# Fitting a nanobody to a bacterial HigA antidote protein

The surface this nanobody covers on its target, a bacterial addiction module antidote protein of the HigA family, is built from helices and adjoining loops. Two neighbouring glutamates lie beside a run of hydrophobic side chains, with an arginine on a nearby loop.

Target sequence: MKKLTPIHPGNILLEEFLVPLSINMRQLALAIHVPSGRISQIINGKRDITVNTAYRLGKYFRTGPEFWLNLQQQYNLRINFEDWNQIKSTVPFCDHLAA

Starting nanobody: QVQLQESGGGLVQAGGSLRLSCAASGGNYSIYSAGWFRQAPGKEREFVAASLFFLDRTYYADSVRGRFTISRDNAKNTVYLEMNSLKPEDTAVYYCAATARDSDGNRTGPPEKFWGQGTQVTVSS

Here is the predicted structure of the unmutated complex.
Amino acid sequence: MKKLTPIHPGNILLEEFLVPLSINMRQLALAIHVPSGRISQIINGKRDITVNTAYRLGKYFRTGPEFWLNLQQQYNLRINFEDWNQIKSTVPFCDHLAA
Amino acid sequence: QVQLQESGGGLVQAGGSLRLSCAASGGNYSIYSAGWFRQAPGKEREFVAASLFFLDRTYYADSVRGRFTISRDNAKNTVYLEMNSLKPEDTAVYYCAATARDSDGNRTGPPEKFWGQGTQVTVSS
């Protein structure tokens, strides 16, 4: 089974969209009306893609906002898997549903 | 190393059509997008069209939308640009571009972009 490394959605933005389309960070920031520092932070994996940014990217690239939010959500789940292991050991199953 | 070879350029009257081809060869690379850019004399290179294989989507510059169609033939490692209703403003050197990764690895390095040498398209009135 192949091992998957978590990939920040900013890496997807850079490598699957900006590089192939020859769009630099300044051009993107101007096109979607956000500060260029925000784009830089997202691409470098230092900032999450928020709902507002997801709408802007989703419109611009015609992916819809869910594409970006799903990438962000999957990344967050993968990088926090150790938290899940801890939570599983301490949070019980709901007991309201006794047969 | 990916090598890209454009063909199909030439002289055509306004309103006419041309089909550009871009054949990819060489290297142990996995190409994941391909597209066309153009550069008129004295101007910066500009985006024309691209096919992003990951999403199976195509993108076009506003100036060519509805007139140009990008397509690909994976069996031949070839990307096409069908150019219809050509205008004198479309006169430029057209460059094929591809983005690829080393095919024997994961996403462990930056992607590489490869360019063809260009093919001249001249649209006369």
């Amino acid at each position: 089974m192949k091992k998957l490394t978590p990939i920040h959605p900013g890496n997807i933005l850079l490598e699957e969209f900006l590089v192939p389309l020859s769009i630099n960070m300044r051009q993107l920031a101007l096109a979607i009306h956000v500060p260029s520092g925000r784009i830089s932070q997202i691409i470098n994996g230092k900032r999450d893609i928020t709902v507002n940014t997801a709408y802007r990217l989703g419109k611009y690239f015609r992916t819809g906002p869910e594409f970006w939010l799903n990438l962000q959500q999957q990344y967050n789940l993968r990088i926090n898997f150790e938290d899940w292991n801890q939570i599983k050991s301490t949070v019980p199953f709901c007991d309201h549903l006794a047969a | 190393q990916v090598q890209l070879q454009e063909s199909g350029g030439g002289l055509v009257q306004a309103g006419g059509s041309l089909r550009l081809s871009c054949a990819a060869s060489g290297g142990n690379y996995s190409i994941y997008s391909a597209g066309w850019f153009r550069q008129a004399p004295g101007k910066e290179r500009e985006f024309v069209a691209a096919s992003l294989f990951f999403l199976d989507r195509t993108y076009y510059a506003d100036s060519v939308r509805g007139r140009f169609t990008i397509s690909r033939d994976n069996a031949k490692n070839t990307v096409y640009l069908e150019m219809n209703s050509l205008k004198p403003e479309d006169t430029a050197v057209y460059y094929c571009a591809a983005t690829a990764r080393d095919s024997d690895g994961n996403r462990t390095g930056p992607p590489e972009k490869f360019w063809g040498q260009g093919t001249q398209v001249t649209v006369s009135s």

All structures and outcomes here come from computational prediction of the interface, not from measurement. Residues are numbered sequentially along each chain, without an antibody numbering scheme, and CDR1 to CDR3 are the nanobody's binding loops. Each candidate carries one or more swaps in the binder and is compared with the parent, the best design up to that point.

## 1. Position 32

When tyrosine 32 to arginine is introduced in CDR1, the complex is predicted to be tighter. The tyrosine lies against the target's Glu16 and hydrogen-bonds to the backbone of Glu15. Arginine trades these contacts for a salt bridge with Glu16, suggesting that a positive charge suits this acidic patch better. The candidate becomes the parent.

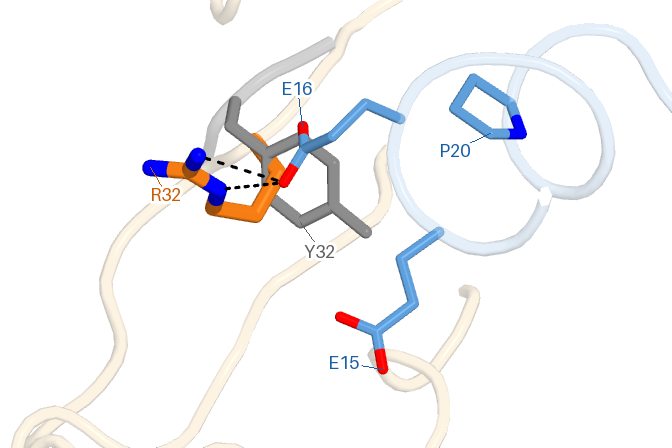
Tyrosine 32 to arginine, with the old side chain in gray, the new one in orange and the target's Glu15, Glu16 and Pro20 in blue. The close-ups each come from a single predicted structure, whose polar contacts are dashed; only those that persist from model to model count as bonds in the text.

## 2. Position 57

For the arginine 57 to serine candidate, the predicted verdict is an equivalent binder. Serine, much shorter, loses this CDR2 position's hydrogen bond to the backbone of the target's Arg62, while the binder's Pro110 picks up contact with target Glu15. The bond appears dispensable, and the parent stays.

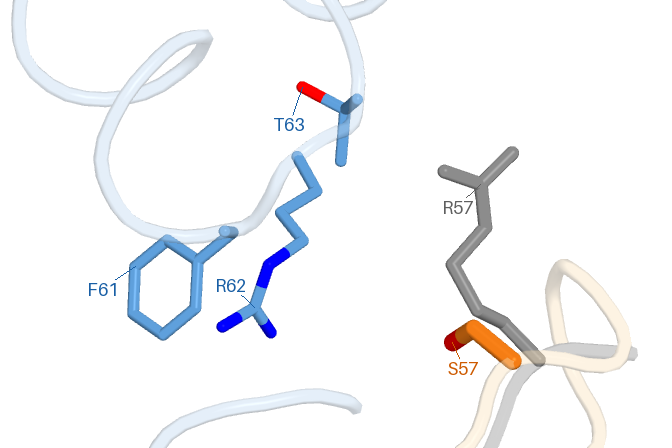
Arginine 57 to serine, with the target's Phe61, Arg62 and Thr63.

## 3. Position 33

The next swap is serine 33 to asparagine, in CDR1, and the expected outcome is an improvement. Both residues rest on the target's Pro20, but the longer amide also hydrogen-bonds to Glu16, a likely source of the gain. Elsewhere, the binder's Phe54 and Lys113 add packing while its Thr99 and Arg107 lose some. Asn33 joins Arg32 in the parent.

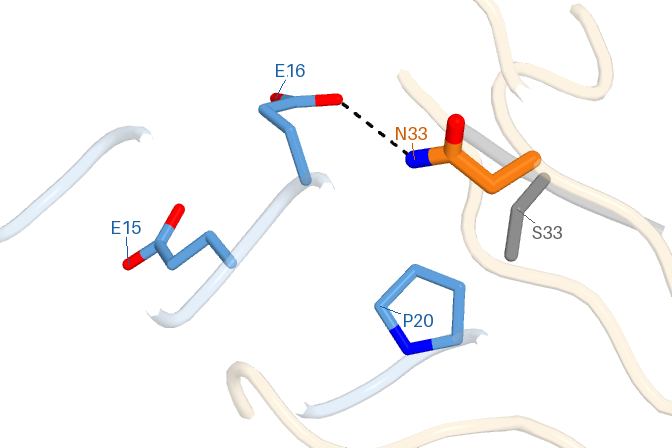
Serine 33 to asparagine, with the target's Glu15, Glu16 and Pro20.

## 4. Position 108

With threonine 108 to asparagine in CDR3, the modelled complex is weaker. Neither residue touches the target consistently, so the contacts do not explain the decline. Thr108 is kept.

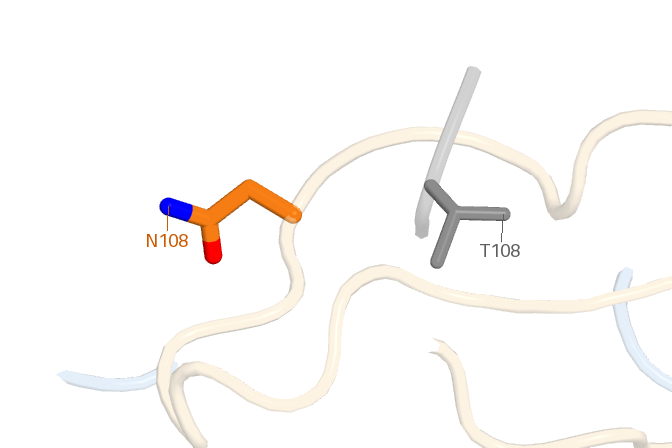
Threonine 108 to asparagine, with the old binder laid onto the new pose and no target residue near enough to draw.

## 5. Position 54

Phenylalanine 54 to leucine, in CDR2, gives a binder predicted to be equivalent. The ring packs against the target's Ile12, Glu16, Phe17 and Phe67, whereas leucine reaches only Glu16 and Phe67. A smaller hydrophobic group apparently suffices, but the parent is unchanged.

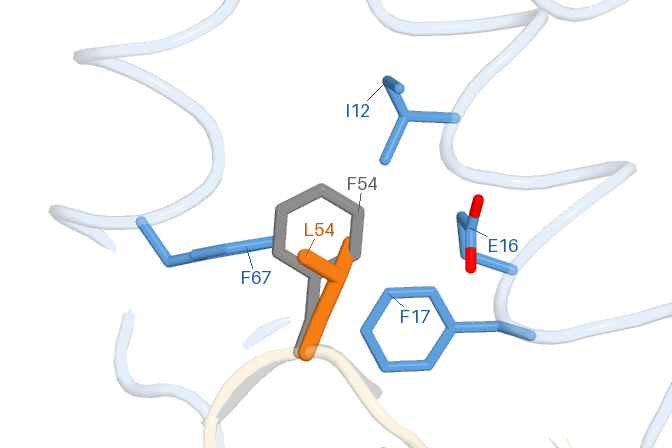
Phenylalanine 54 to leucine, with the target's Ile12, Glu16, Phe17 and Phe67.

## 6. Position 50

Changing alanine 50 to glutamine in CDR2 brings a large decline in predicted binding. Alanine only grazes the target's Leu21, while glutamine presses against both Leu21 and Pro20. The binder's framework residues Phe37 and Phe47 lose contact with target Ser22 and Leu21, and its Arg32 no longer packs against Glu16. A larger, polar side chain probably crowds this hydrophobic spot, and Ala50 remains.

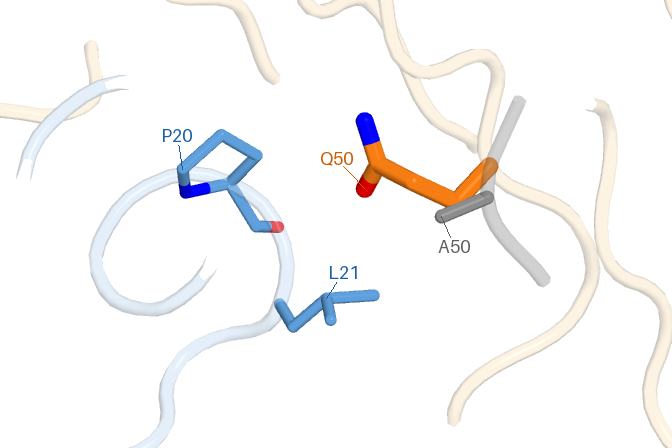
Alanine 50 to glutamine, with the target's Pro20 and Leu21.

## 7. Position 54

When phenylalanine 54 to lysine is introduced, the complex is predicted to be much weaker. Lysine holds none of the ring's contacts, and the binder's Asn33 loses its hydrogen bond to target Glu16. Since leucine is tolerated here, the likely problem is placing a charge against the target's Phe17 and Phe67. The swap is discarded.

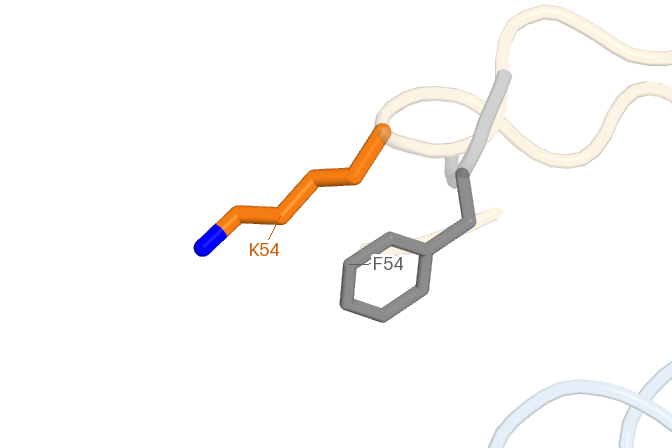
Phenylalanine 54 to lysine, with the old binder laid onto the new pose and no target residue near enough to draw.

## 8. Positions 33, 52, 57 and 113

This candidate combines asparagine 33 to glutamine, leucine 52 to phenylalanine, arginine 57 to serine and lysine 113 to glutamate. The predicted verdict is a severely impaired binder, with no reliable placement on the target. In the parent, Lys113 of CDR3 hydrogen-bonds to the target's Ser22 and the backbone of Val19, which glutamate is poorly equipped to do. Ser57 is harmless alone, but the other swaps cannot be separated. None is kept.

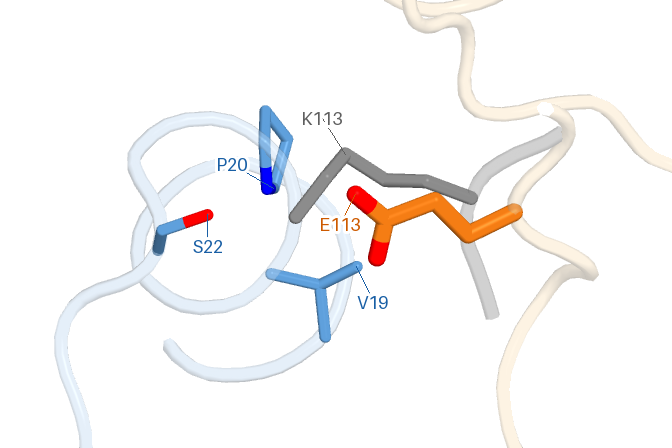
Lysine 113 to glutamate, laid onto the parent's pose, with the target's Val19, Pro20 and Ser22.

## 9. Positions 32, 57, 59 and 101

The swaps are arginine 32 to tyrosine, arginine 57 to glutamate, tyrosine 59 to glutamate and arginine 101 to asparagine. Predicted binding falls steeply, and the docking becomes uncertain. The parent's Arg32 and Arg101 form salt bridges with the target's glutamates, so removing them while adding negative charge plausibly works against this surface. The parent stands.

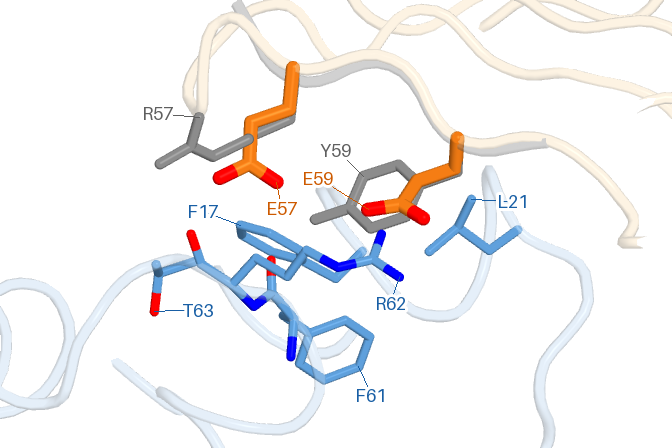
Tyrosine 59 to glutamate and arginine 57 to glutamate, laid onto the parent's pose, with the target's Phe17, Leu21, Phe61, Arg62 and Thr63.

## 10. Position 57

With arginine 57 to lysine, the modelled complex is about as tight as before. Lysine preserves the hydrogen bond to the backbone of the target's Arg62 and also lies against that residue. Together with the serine result, this suggests a permissive position. Arg57 stays.

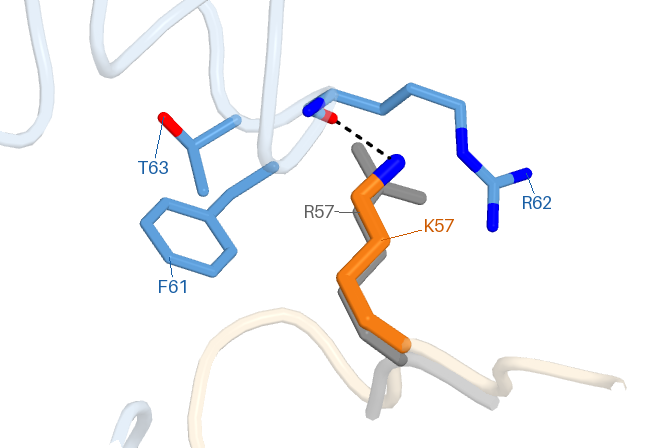
Arginine 57 to lysine, with the target's Phe61, Arg62 and Thr63.

## 11. Positions 32, 54, 57 and 107

Here the swaps are arginine 32 to glutamine, phenylalanine 54 to methionine, arginine 57 to leucine and arginine 107 to glycine. The prediction is a greatly impaired binder. Salt bridges from binder positions 32 and 107 to the target's Glu16 and Glu15 disappear, and Met54 finds no lasting contact. Leu57 reaches target Phe17 but leaves Arg62. Charge pairing and packing suffer together, so no single cause stands out, and the set is dropped.

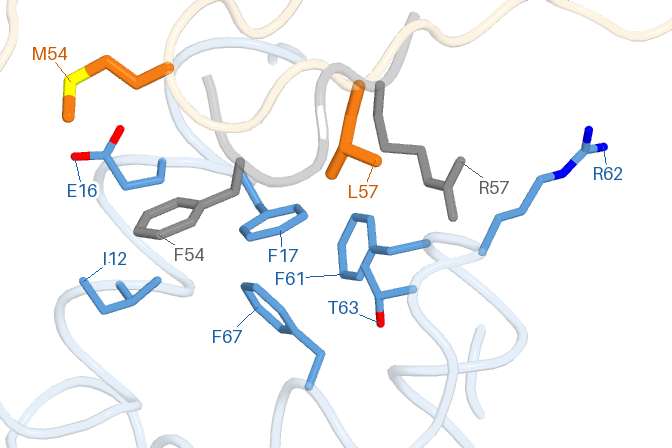
Arginine 57 to leucine and phenylalanine 54 to methionine, with the target's Ile12, Glu16, Phe17, Phe61, Arg62, Thr63 and Phe67.

## 12. Position 52

The swap is leucine 52 to asparagine, in CDR2, and the expected outcome is a large decline. Leucine nestles against the target's Phe17, Pro20 and Leu21. Asparagine instead hydrogen-bonds to the side chain and backbone of Glu16, and the binder shifts, its Phe54 leaving target Ile12 and Phe17. New hydrogen bonds seem unable to repay the loss of hydrophobic packing. Leu52 is retained.

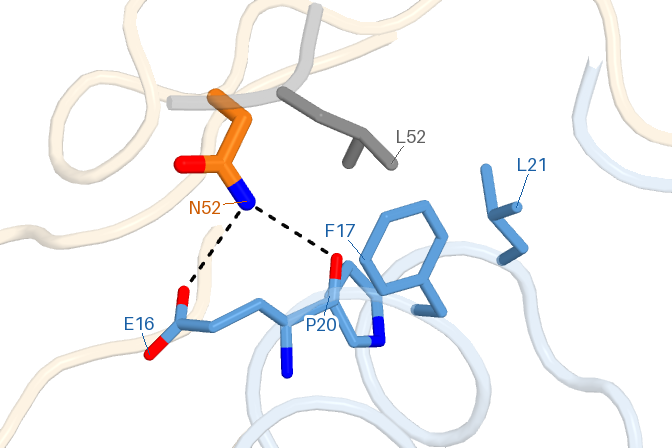
Leucine 52 to asparagine, with the target's Glu16, Phe17, Pro20 and Leu21.

## 13. Positions 53, 59, 101 and 112

When phenylalanine 53 to tyrosine, tyrosine 59 to asparagine, arginine 101 to aspartate and glutamate 112 to tyrosine are introduced, the predicted complex is far weaker and its arrangement unreliable. Binder positions 53 and 112 only brush the target in the parent. Likelier causes are the lost ring at 59 and the reversed charge at 101, facing target Glu15 and Glu16, though neither is isolated. The parent is unchanged.

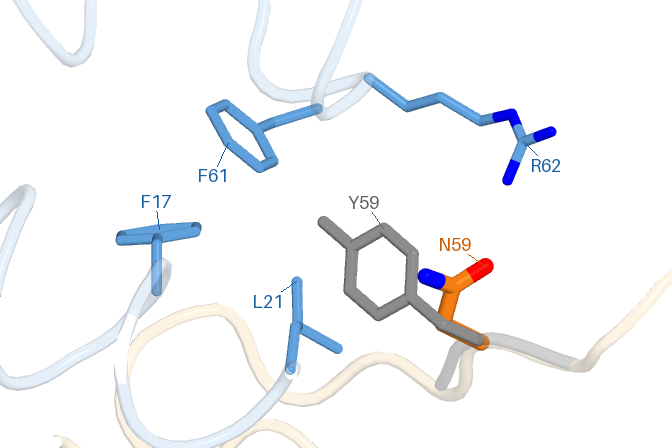
Tyrosine 59 to asparagine, laid onto the parent's pose, with the target's Phe17, Leu21, Phe61 and Arg62.

## 14. Position 59

For tyrosine 59 to phenylalanine, in CDR2, the predicted verdict is an impaired binder. The ring still lies against the target's Leu21 and Phe61, but without a hydroxyl it cannot hydrogen-bond to the Phe61 backbone. Although nearby packing also rearranges, that bond is the simplest explanation for the difference. Tyr59 stays.

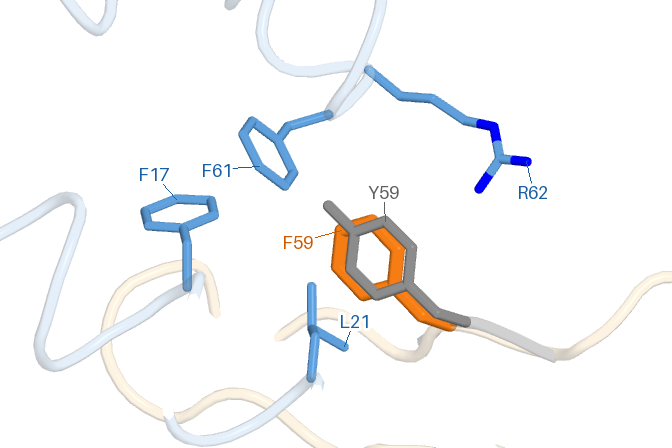
Tyrosine 59 to phenylalanine, with the target's Phe17, Leu21, Phe61 and Arg62.

## 15. Positions 32, 33, 57 and 101

The binder receives arginine 32 to threonine, asparagine 33 to leucine, arginine 57 to glutamine and arginine 101 to lysine. Computed binding drops sharply, and no dependable pose emerges. Lys101 keeps its charge, but Thr32 cannot form a salt bridge with the target's Glu16, nor can the Leu33 side chain hydrogen-bond to it. These losses may act together, and the candidate is set aside.

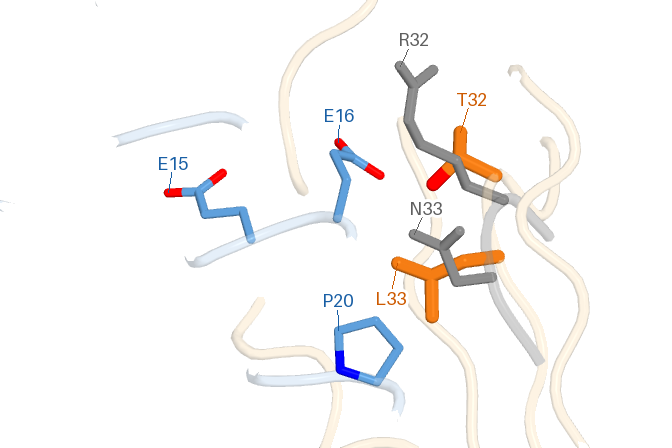
Asparagine 33 to leucine and arginine 32 to threonine, with the target's Glu15, Glu16 and Pro20.

## 16. Positions 32, 33, 59 and 112

With arginine 32 to valine, asparagine 33 to leucine, tyrosine 59 to isoleucine and glutamate 112 to arginine, the complex is predicted to be much weaker, with the binder's placement in doubt. Hydrocarbon side chains replace the parent's polar links to the target's Glu16 and Phe61 backbone, a plausible collective cause. Nothing is carried forward.

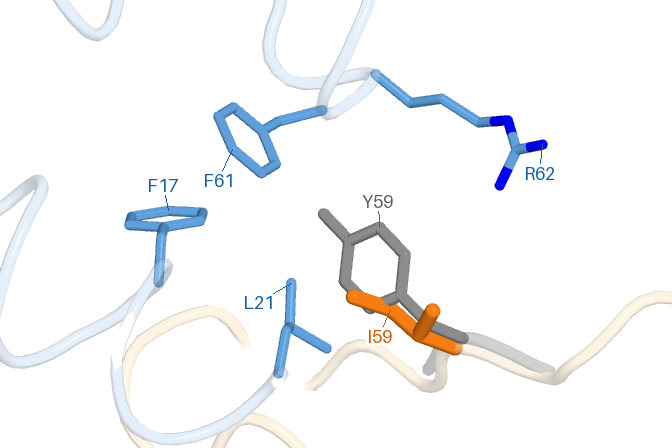
Tyrosine 59 to isoleucine, laid onto the parent's pose, with the target's Phe17, Leu21, Phe61 and Arg62.

## 17. Position 109

Glycine 109 to serine, in CDR3, yields an equivalent binder in the prediction. Neither residue engages the target steadily, and the binder's Lys113 loses its packing against target Pro20 without evident cost. Gly109 remains.

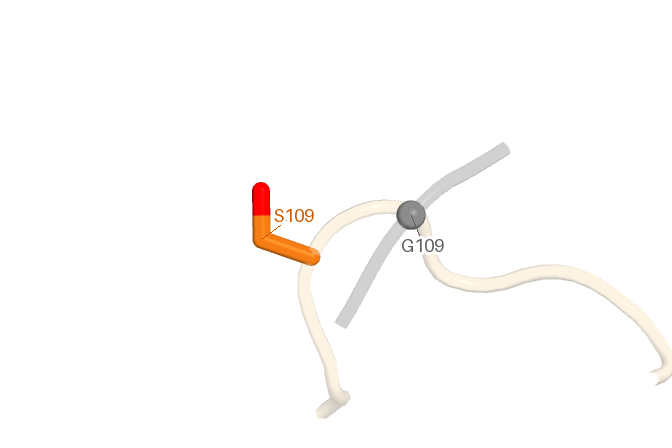
Glycine 109 to serine, with no target residue near enough to draw.

## 18. Positions 54, 55, 57 and 104

The changes are phenylalanine 54 to leucine, leucine 55 to valine, arginine 57 to tyrosine and aspartate 104 to serine. The expected outcome is an improvement. Leu54 again touches the target's Glu16 and Phe67 while giving up Ile12 and Phe17. Val55 keeps target Thr63 and exchanges Phe67 for Phe17, perhaps covering what Leu54 vacates. Tyr57 lies against and hydrogen-bonds to target Arg62 without bringing a like charge, and position 104 makes no steady contact either way. Leu54 alone is neutral, and no swap can be singled out for credit. All four enter the parent.

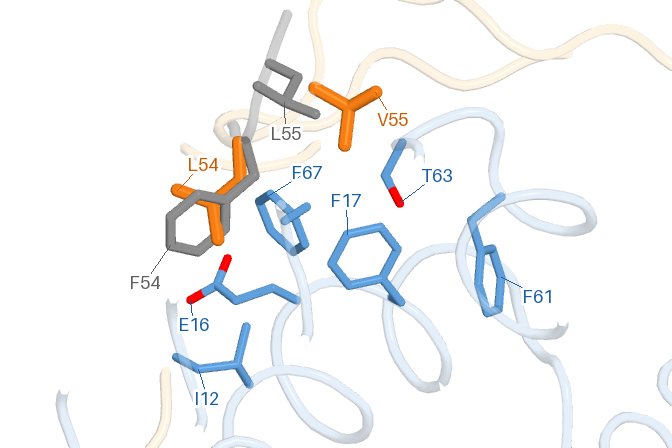
Phenylalanine 54 to leucine and leucine 55 to valine, with the target's Ile12, Glu16, Phe17, Phe61, Thr63 and Phe67.

## 19. Positions 32, 55, 57 and 113

When arginine 32 to tyrosine, valine 55 to leucine, tyrosine 57 to arginine and lysine 113 to leucine are introduced, the modelled complex is far weaker. Tyr32 offers the target's Glu16 a hydrogen bond in place of a salt bridge, while Leu55 and Arg57 resume their earlier contacts. Leu113 packs against target Val19 and Pro20 but loses the hydrogen bonds to Ser22 and the Val19 backbone. The losses probably add up, and the parent is retained.

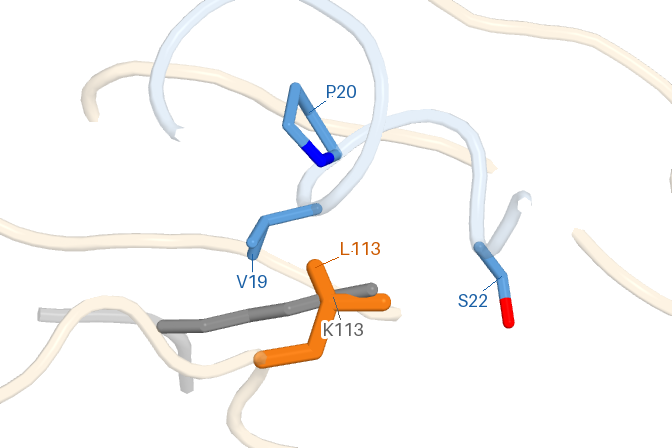
Lysine 113 to leucine, with the target's Val19, Pro20 and Ser22.

## What the target asks of a binder

The best design is candidate 18, which differs from the start by Arg32, Asn33, Leu54, Val55, Tyr57 and Ser104. It is predicted to bind far better than the starting nanobody, with a confidently modelled interface.

Final nanobody: QVQLQESGGGLVQAGGSLRLSCAASGGNYSIRNAGWFRQAPGKEREFVAASLFLVDYTYYADSVRGRFTISRDNAKNTVYLEMNSLKPEDTAVYYCAATARDSSGNRTGPPEKFWGQGTQVTVSS

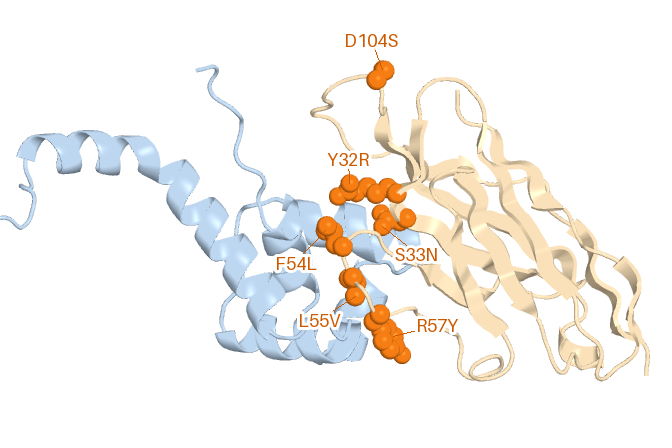
The final complex, with the target in pale blue, the binder in pale orange and side chains that differ from the start as orange spheres.

At the target's acidic patch, the predictions favor positive charges and hydrogen-bond donors: the binder's Arg32, Asn33 and Arg101 all converge on Glu16. Against the target's Phe17, Pro20, Leu21 and Phe67, they favor hydrophobic side chains, with leucine at binder position 52, leucine or phenylalanine at 54, and a small residue at 50. The binder's Val55, Phe47 and Phe37 extend this packing.

Around the edges, the predictions favor side chains that both pack and hydrogen-bond. The binder's Tyr59 benefits from its hydroxyl at the target's Phe61 backbone, and its Lys113 holds Val19 and Ser22, although positions 113 and 101 are only ever changed alongside others. Binder position 57 is more forgiving, with tyrosine against target Arg62 in the best combination.

The changes to avoid, on these predictions, are polar or charged residues in the hydrophobic centre, a bulky side chain such as glutamine at position 50, and combinations that strip away the partners of the target's glutamates.